The starting design was a 64-residue minibinder that laid its first helix against a FeoA-like domain-containing ferrous iron transporter protein from Bacillota and paired its first strand with a strand of that target.

Target sequence: MLPTLSSLSPGQSARVRGLLPGCPMYRRFQDLGLIEGTLVRCLMKSPLGDPKAYLIRGAVIALRKSDSDTVTVDPAADAVPFMPTEQAVPHGAV

Starting design: PPESLEEAIEIAFEIIEELERKLPGLPSYLVVIRKLPPGEDGKPRFEIEPFSSDEEALRKALAQ

The two are predicted to dock like this:
Amino acid sequence: MLPTLSSLSPGQSARVRGLLPGCPMYRRFQDLGLIEGTLVRCLMKSPLGDPKAYLIRGAVIALRKSDSDTVTVDPAADAVPFMPTEQAVPHGAV
Amino acid sequence: PPESLEEAIEIAFEIIEELERKLPGLPSYLVVIRKLPPGEDGKPRFEIEPFSSDEEALRKALAQ
């Protein structure tokens, strides 16, 4: 039994393992970053429990369970934080 | 227009629910939310865009 995106509740993260055969939107999902190794996080669910919203790279994607079930994941124990870091801006070199 | 990501997500959920009512049996659809650069007023902006495995049916439903 492979977990899928639909197994995530708000606040949980996973890494994409791949897309199941027969995914109707296979190419679209790849273009959105649903490819092996991409970190995803569930952000919210509808009051009805479906659909859910997922953070994927720089976009948020709302998906029904039937579509989320086509994306296999590995549960991520440690997500890399996306917190901005302050960095010294080099003074202009002339 | 949404002023937060949470509001944008709520709009996306409503779009999906509306599509389910208008297009029963549509095999696949999703809504993408992208944060845009702030406008001239500095407020956050979002693009909300639906997609489907049947783009013609989607287009017709949105035109209603």
């Amino acid at each position: 039994m492979l977990p899928t995106l639909s197994s995530l509740s708000p606040g949980q993260s996973a890494r994409v393992r791949g897309l199941l055969p027969g995914c109707p939107m296979y190419r679209r999902f790849q273009d959105l970053g649903l490819i092996e190794g991409t970190l995803v996080r569930c952000l919210m669910k509808s009051p009805l429990g479906d659909p859910k919203a997922y953070l994927i790279r720089g976009a948020v994607i709302a998906l029904r369970k039937s579509d989320s079930d086509t994306v296999t994941v590995d549960p991520a124990a440690d997500a890399v934080p996306f917190m901005p870091t302050e960095q010294a801006v080099p003074h202009g070199a002339v | 227009p949404p002023e937060s990501l949470e509001e944008a997500i709520e709009i996306a959920f409503e779009i999906i629910e509306e599509l389910e009512r208008k297009l029963p049996g549509l095999p696949s659809y999703l809504v993408v939310i992208r944060k845009l650069p702030p406008g001239e007023d500095g407020k956050p902006r979002f693009e909300i865009e639906p997609f489907s495995s049947d783009e013609e049916a989607l287009r017709k439903a949105l035109a209603q």

Binder Val31 and Ile33 made backbone hydrogen bonds to target Ala62 and Val60. Binder Phe13 rested on the target's sheet, and binder Leu30 sat among hydrophobic side chains. All structures and binding effects described here came from computation, not measurement.

Round 1 tried Ala12Leu + Val31Ala, at two positions facing target Ala62, the first grazing it and the second bonded to its backbone. The variant was predicted to bind far less tightly than the starting design, which remained the incumbent, or best design so far. Binder Leu12 packed against that alanine and the backbone bond survived, so the contacts did not explain the loss.

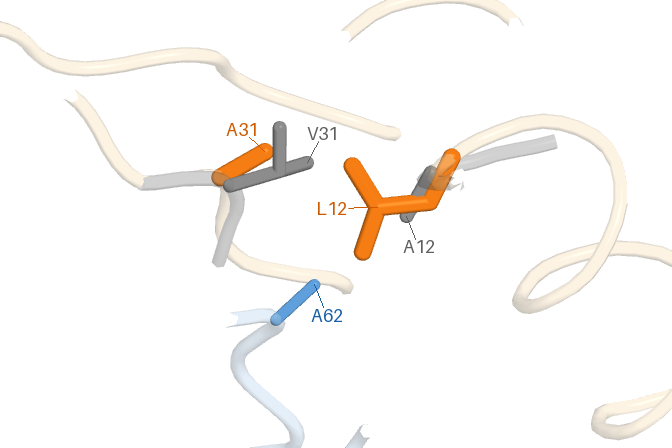
Ala12Leu and Val31Ala beside target Ala62, with old side chains gray, new ones orange and target residues blue. Only one of the repeated predictions is pictured each time, with dashes for its possible hydrogen bonds; the discussion ignores those that don't recur across predictions.

Round 2, Ile33Val + Phe51Tyr, replaced side chains resting on target Val60 and Arg28, respectively. Predicted affinity rose, and the variant became the incumbent. Binder Val33 kept its backbone bond but lost the packing, Tyr51 still lay on the arginine, and binder Pro27 reached target Pro24. Tyrosine may suit an arginine neighbour, although neither substitution was tested alone.

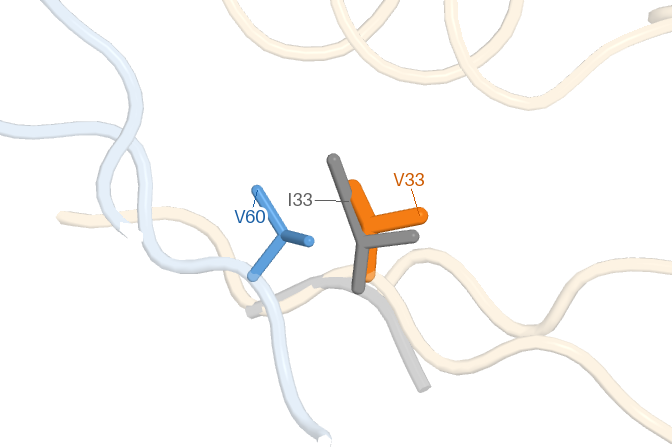
Ile33Val beside target Val60.

Round 3 combined Glu6Ala + Ile16Val + Arg34His. The glutamate had touched target Met44, the isoleucine target Pro51, Ala62 and Arg64, and the arginine target Ala59. So edited, the binder was expected to bind less strongly. Its Ala6 kept the methionine contact, but Val16 reached only the proline and His34 had no stable partner. Lost packing probably outweighed new hydrogen bonds elsewhere.

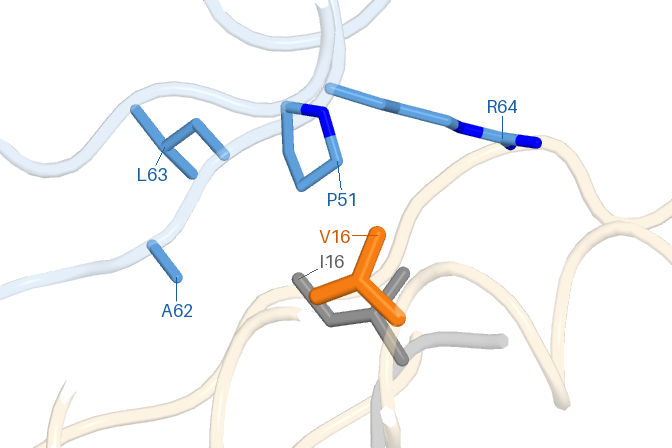
Ile16Val with target Pro51, Ala62, Leu63 and Arg64.

In round 4, Pro1Gly + Tyr29Met + Ser52Ala changed the free terminus, a residue backbone-bonded to target Asp67, and one brushing target Met25. The modelled result was a roughly equivalent binder, and the incumbent stayed. Both contacts persisted, plausibly because neither demanded a particular side chain.

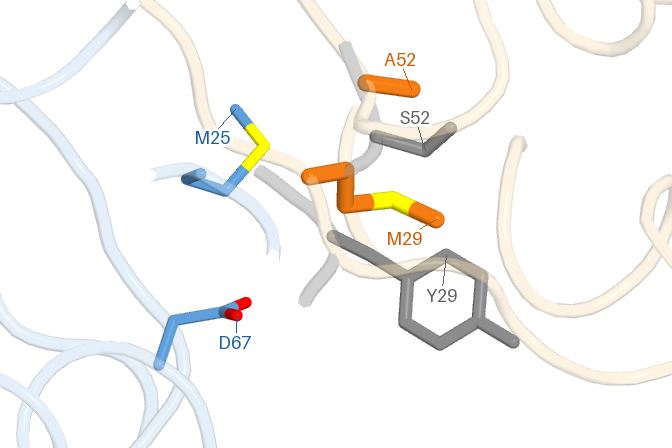
Tyr29Met and Ser52Ala with target Met25 and Asp67.

Round 5, Ser28Asp + Ser53Phe, altered two loop serines near target Pro24 and Met25, the first also hydrogen-bonded to target Asp67. The variant was predicted to bind much less tightly than the incumbent. Binder Asp28 put a negative charge beside the target aspartate, suggesting repulsion, while binder Phe53 made no lasting contact.

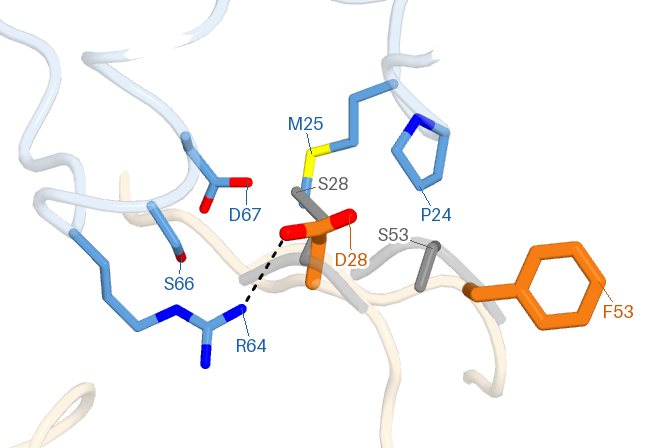
Ser28Asp and Ser53Phe with target Pro24, Met25 and Asp67.

Round 6, Leu5Arg + Ser53Gly, replaced a leucine lying on target Val60 and a serine skimming target Pro24 and Met25. Computed affinity fell sharply. Binder Arg5 only grazed target Leu43, Leu55 and Val60, and binder Ser28 lost its hydrogen bond. A charged side chain probably suited this hydrophobic patch poorly.

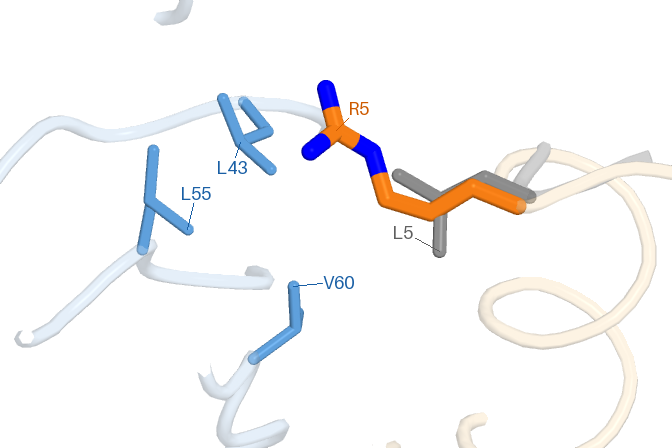
Leu5Arg with target Leu43, Leu55 and Val60.

Round 7 tried Leu30Phe + Val31Tyr. The leucine had nestled among target Met25, Phe29, Leu32, Ile61 and Leu63, and the valine had paired with target Ala62. With these substitutions, far weaker binding was expected. Binder Phe30 added a contact with target Arg28 and the pairing held, but binder Tyr29 lost its bond to target Asp67. The added bulk may have shifted the strand.

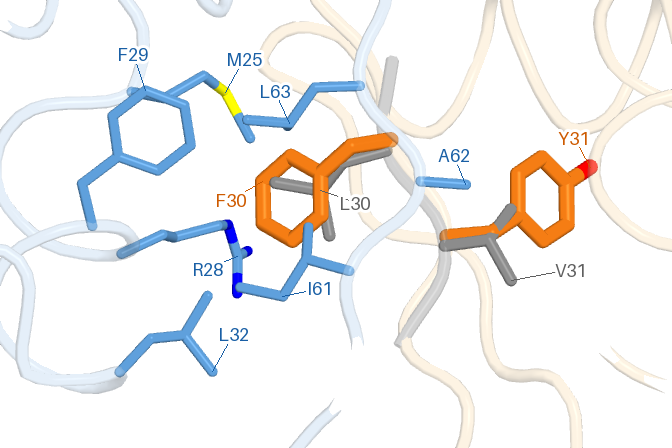
Leu30Phe and Val31Tyr with target Met25, Arg28, Phe29, Leu32 and Ala62.

In round 8, Pro44Ser + Ile48Phe + Glu55Asp changed two residues off the interface and a glutamate salt-bridged to target Arg28. This gave a binder modelled as about equal to the incumbent, and it was not adopted. Binder Asp55 preserved the bridge, so the shorter acid apparently sufficed.

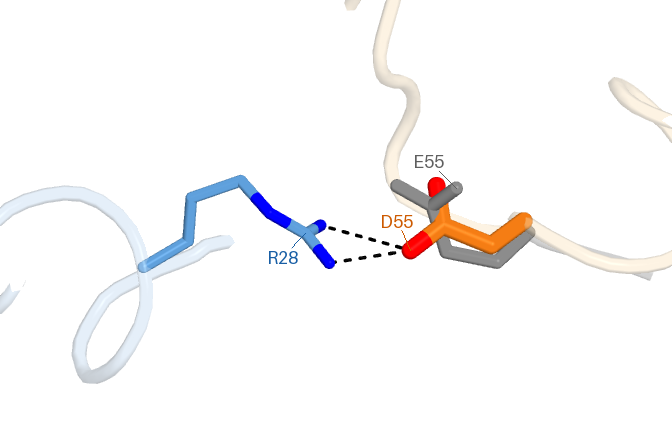
Glu55Asp beside target Arg28.

Round 9 introduced Phe13Tyr + Arg34Asn + Glu55Pro. The phenylalanine had covered target Met44 to Ser46, Pro51 to Ala53, and Ala62, while the others met target Ala59 and Arg28. The variant was predicted to bind less tightly. Binder Tyr13 hydrogen-bonded to the backbone of target Met44 and Ala53, but binder Asn34 scarcely reached its partner and Pro55 made no salt bridge. The new bonds may not have repaid those losses and the cost of burying a hydroxyl.

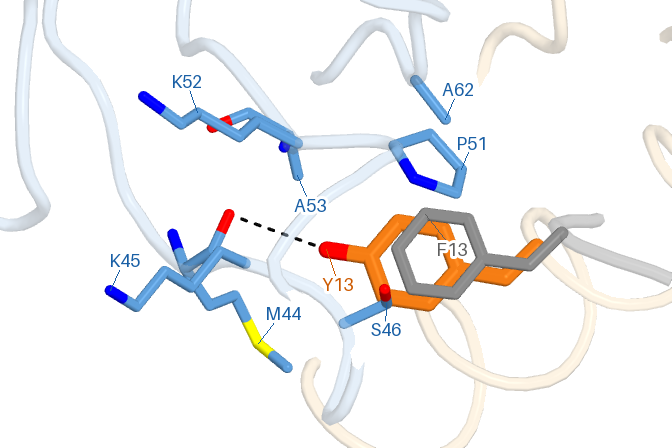
Phe13Tyr with target Met44, Pro51, Ala53 and Ala62.

Round 10, Ala12Asn + Glu17Thr + Tyr51His, changed two residues lightly touching target Ala62 and Arg64 and the ring lying on target Arg28. Predicted affinity was far below the incumbent's. Binder Thr17 gained a hydrogen bond to target Arg64, and binder His51 kept its packing, leaving the loss unexplained by contacts. Placing polar Asn12 of the binder beside target Val60 and Ala62 was one possible cost.

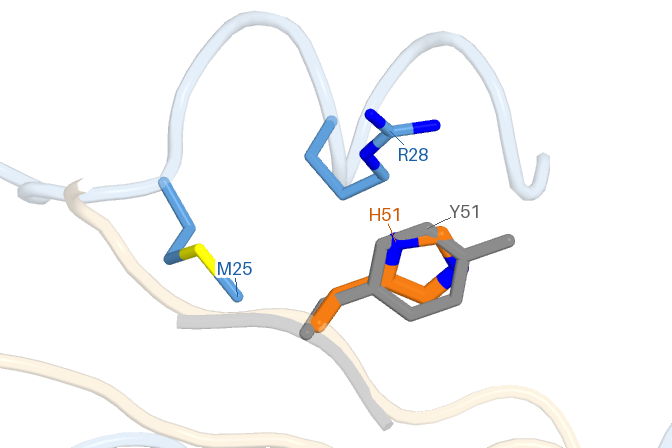
Tyr51His with target Met25 and Arg28.

Round 11 combined Ile16Asn + Tyr29Glu + Tyr51Phe. The isoleucine had spanned target Pro51, Ala62 and Arg64, and the tyrosines had met target Asp67 and Arg28. The edited binder was expected to bind much less strongly. Its Glu29 formed a salt bridge with target Arg64 and its Phe51 stayed packed, but its Asn16 touched only the proline. As in round 3, reduced hydrophobic contact at position 16 was a likely contributor.

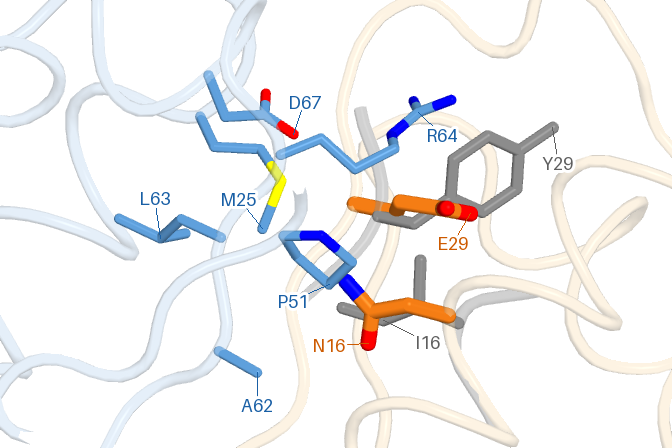
Ile16Asn and Tyr29Glu with target Pro51, Ala62, Arg64 and Asp67.

In round 12, Leu5Val + Phe13Asp + Glu55Gln replaced the leucine on target Val60, the ring on the target's sheet and the acid paired with target Arg28. The prediction was a far poorer binder, with no reliable placement on the target. New contacts were therefore unknown, though exchanging a broad aromatic contact for a small charged group was the likeliest cause.

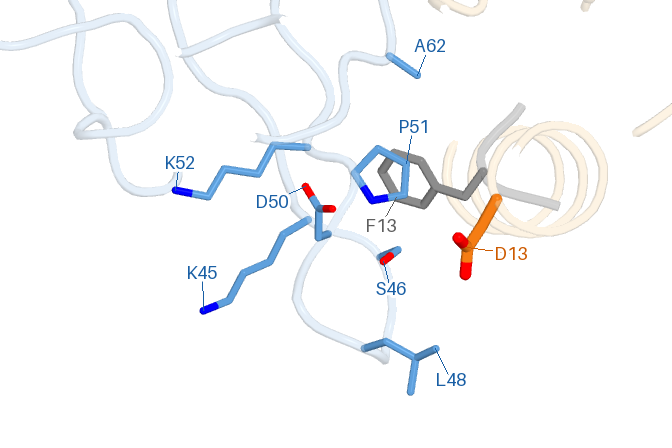
Phe13Asp with target Lys45, Asp50, Pro51 and Ala62.

Round 13, Glu10Arg + Leu30Phe, changed a residue grazing target Met44 and the leucine in the hydrophobic pocket. The variant was predicted to bind about as tightly as the incumbent, which was retained. Binder Arg10 settled on the methionine, and Phe30 kept the pocket contacts while reaching target Arg28. The pocket apparently tolerated a ring, casting suspicion on Val31Tyr in round 7.

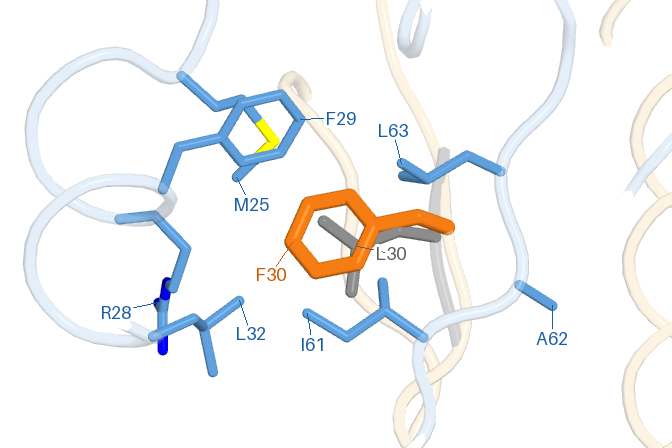
Leu30Phe among target Met25, Arg28, Phe29, Leu32, Ile61 and Leu63.

Round 14, Val31Met + Tyr51Arg, altered the partners of target Ala62 and Arg28. Computed affinity was much lower. Binder Met31 kept the backbone bond, while binder Arg51 brought a positive charge close to the target arginine. Repulsion was plausible, but could not be separated from the loss of valine.

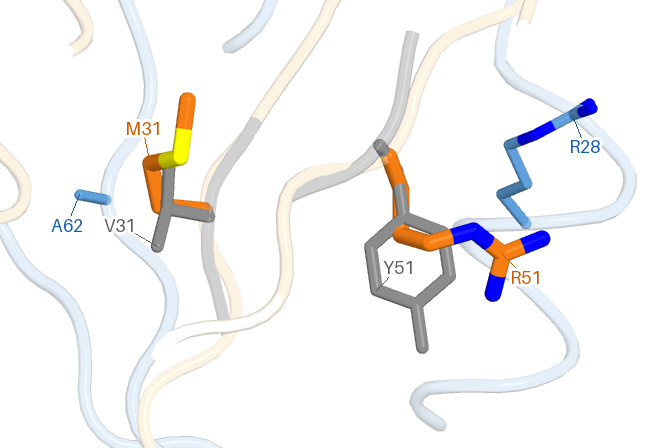
Val31Met and Tyr51Arg with target Ala62 and Arg28.

Round 15, Glu6Gln + Val31Gln, changed residues contacting target Met44 and Ala62. With both in place, binding was expected to be far weaker. Both contacts remained, although binder Glu20 approached the like-charged target Asp50 and binder Pro27 left target Pro24. Valine's branched, hydrophobic side chain may have supported the binder's strand in a way glutamine could not.

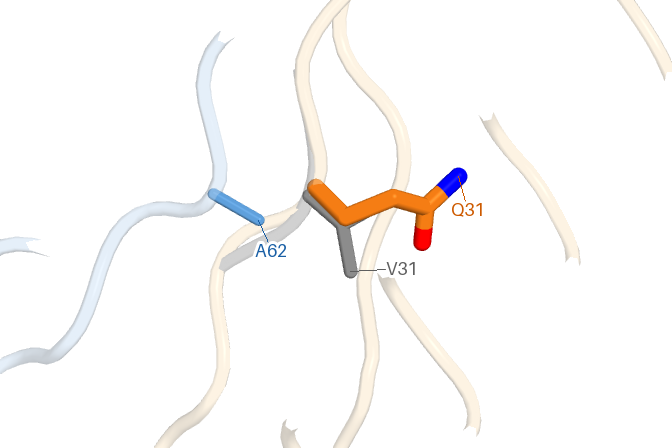
Val31Gln beside target Ala62.

In round 16, Glu20Ser + Gly25Asp + Pro27Glu replaced an acid salt-bridged to target Arg64, a glycine without a stable partner and a proline resting on target Pro24. This produced a better binder in the prediction, and a new incumbent. Binder Ser20 and Asp25 made no lasting contact, but Glu27 kept the packing, and both its backbone and binder Tyr29 hydrogen-bonded to target Arg64. The altered loop may have accommodated that arginine better, though no single substitution could be credited.

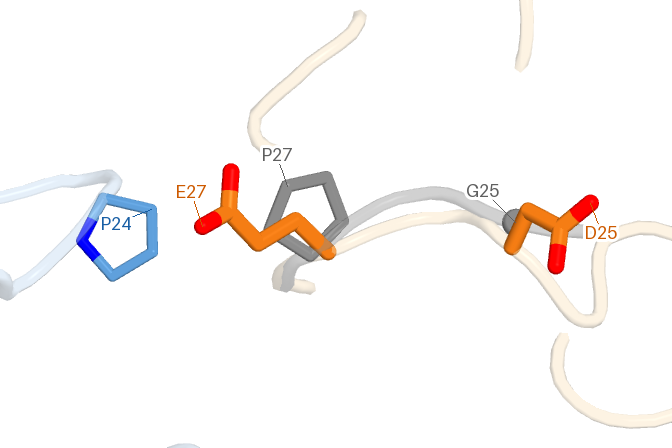
Pro27Glu and Gly25Asp with target Pro24.

Round 17 tried Ser28Asn + Val31Ala. The serine had touched target Pro24, Met25 and Asp67, and the valine target Ala62. The variant was predicted to bind far less tightly than the new incumbent. Both positions kept their hydrogen bonds, so the contacts explained little, but the result again fitted a structural role for binder Val31.

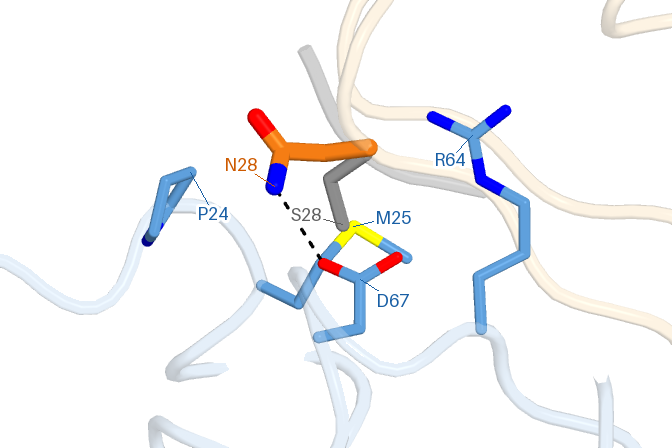
Ser28Asn with target Pro24, Met25, Arg64 and Asp67.

Round 18, Ile11Val + Leu30Ala + Lys35Ala, shortened a residue off the interface, the pocket leucine and a lysine lying on target Val94. Predicted affinity was lower. Binder Ala30 merely brushed the pocket and Ala35 lost contact, so an underfilled pocket was probably part of the cost.

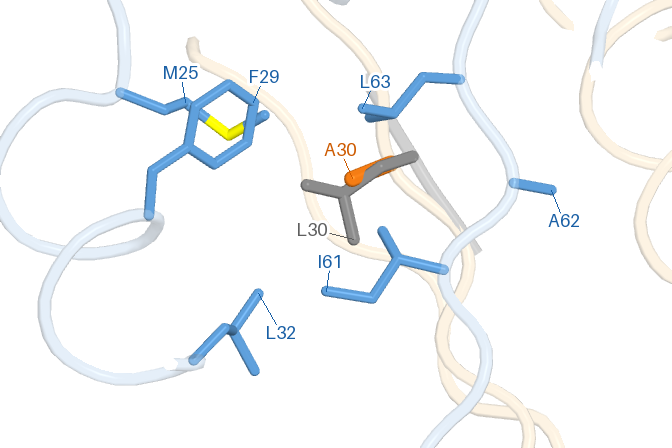
Leu30Ala among target Met25, Phe29, Leu32, Ile61 and Leu63.

The best design overall came from round 16 and carried Glu20Ser + Gly25Asp + Pro27Glu + Ile33Val + Phe51Tyr. It was predicted to bind far better than the starting design, with a confidently modelled interface.

Final design: PPESLEEAIEIAFEIIEELSRKLPDLESYLVVVRKLPPGEDGKPRFEIEPYSSDEEALRKALAQ

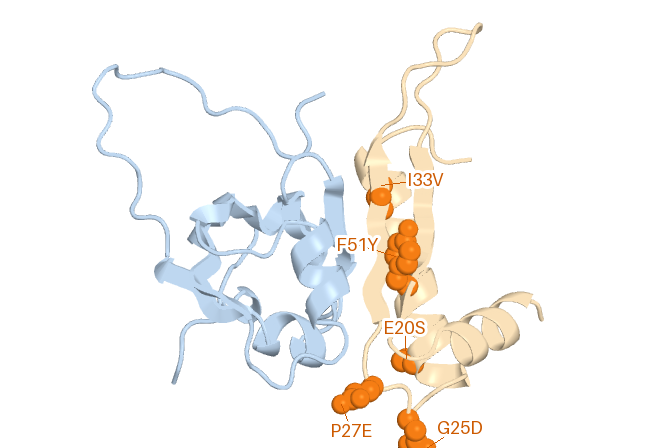
The final complex, with the target pale blue, the binder pale orange and side chains that differ from the start as orange spheres.

The predictions favored a binder strand paired with target Val60 and Ala62 and flanked by hydrophobic packing. On the binder's helix, that meant Leu5 and Ile9 near target Val60, phenylalanine at 13 across the sheet, and isoleucine at 16 reaching target Pro51, Ala62 and Arg64. On its strands, it meant leucine or phenylalanine in the pocket at 30, valine at 31, and an aromatic ring at 51, tyrosine in the best design, against target Arg28. Every variant lacking Val31 fared far worse, although each also carried another substitution.

At the polar edge, the predictions favored binder Ser28 bonded to target Asp67, binder positions 27 and 29 bonded to target Arg64, and an acid at binder position 55 facing target Arg28. They argued against acids beside target Asp67, bases beside target Arg28, and small or charged residues at the main hydrophobic contacts. An added hydrogen bond or salt bridge did not rescue the variants that gave up that packing.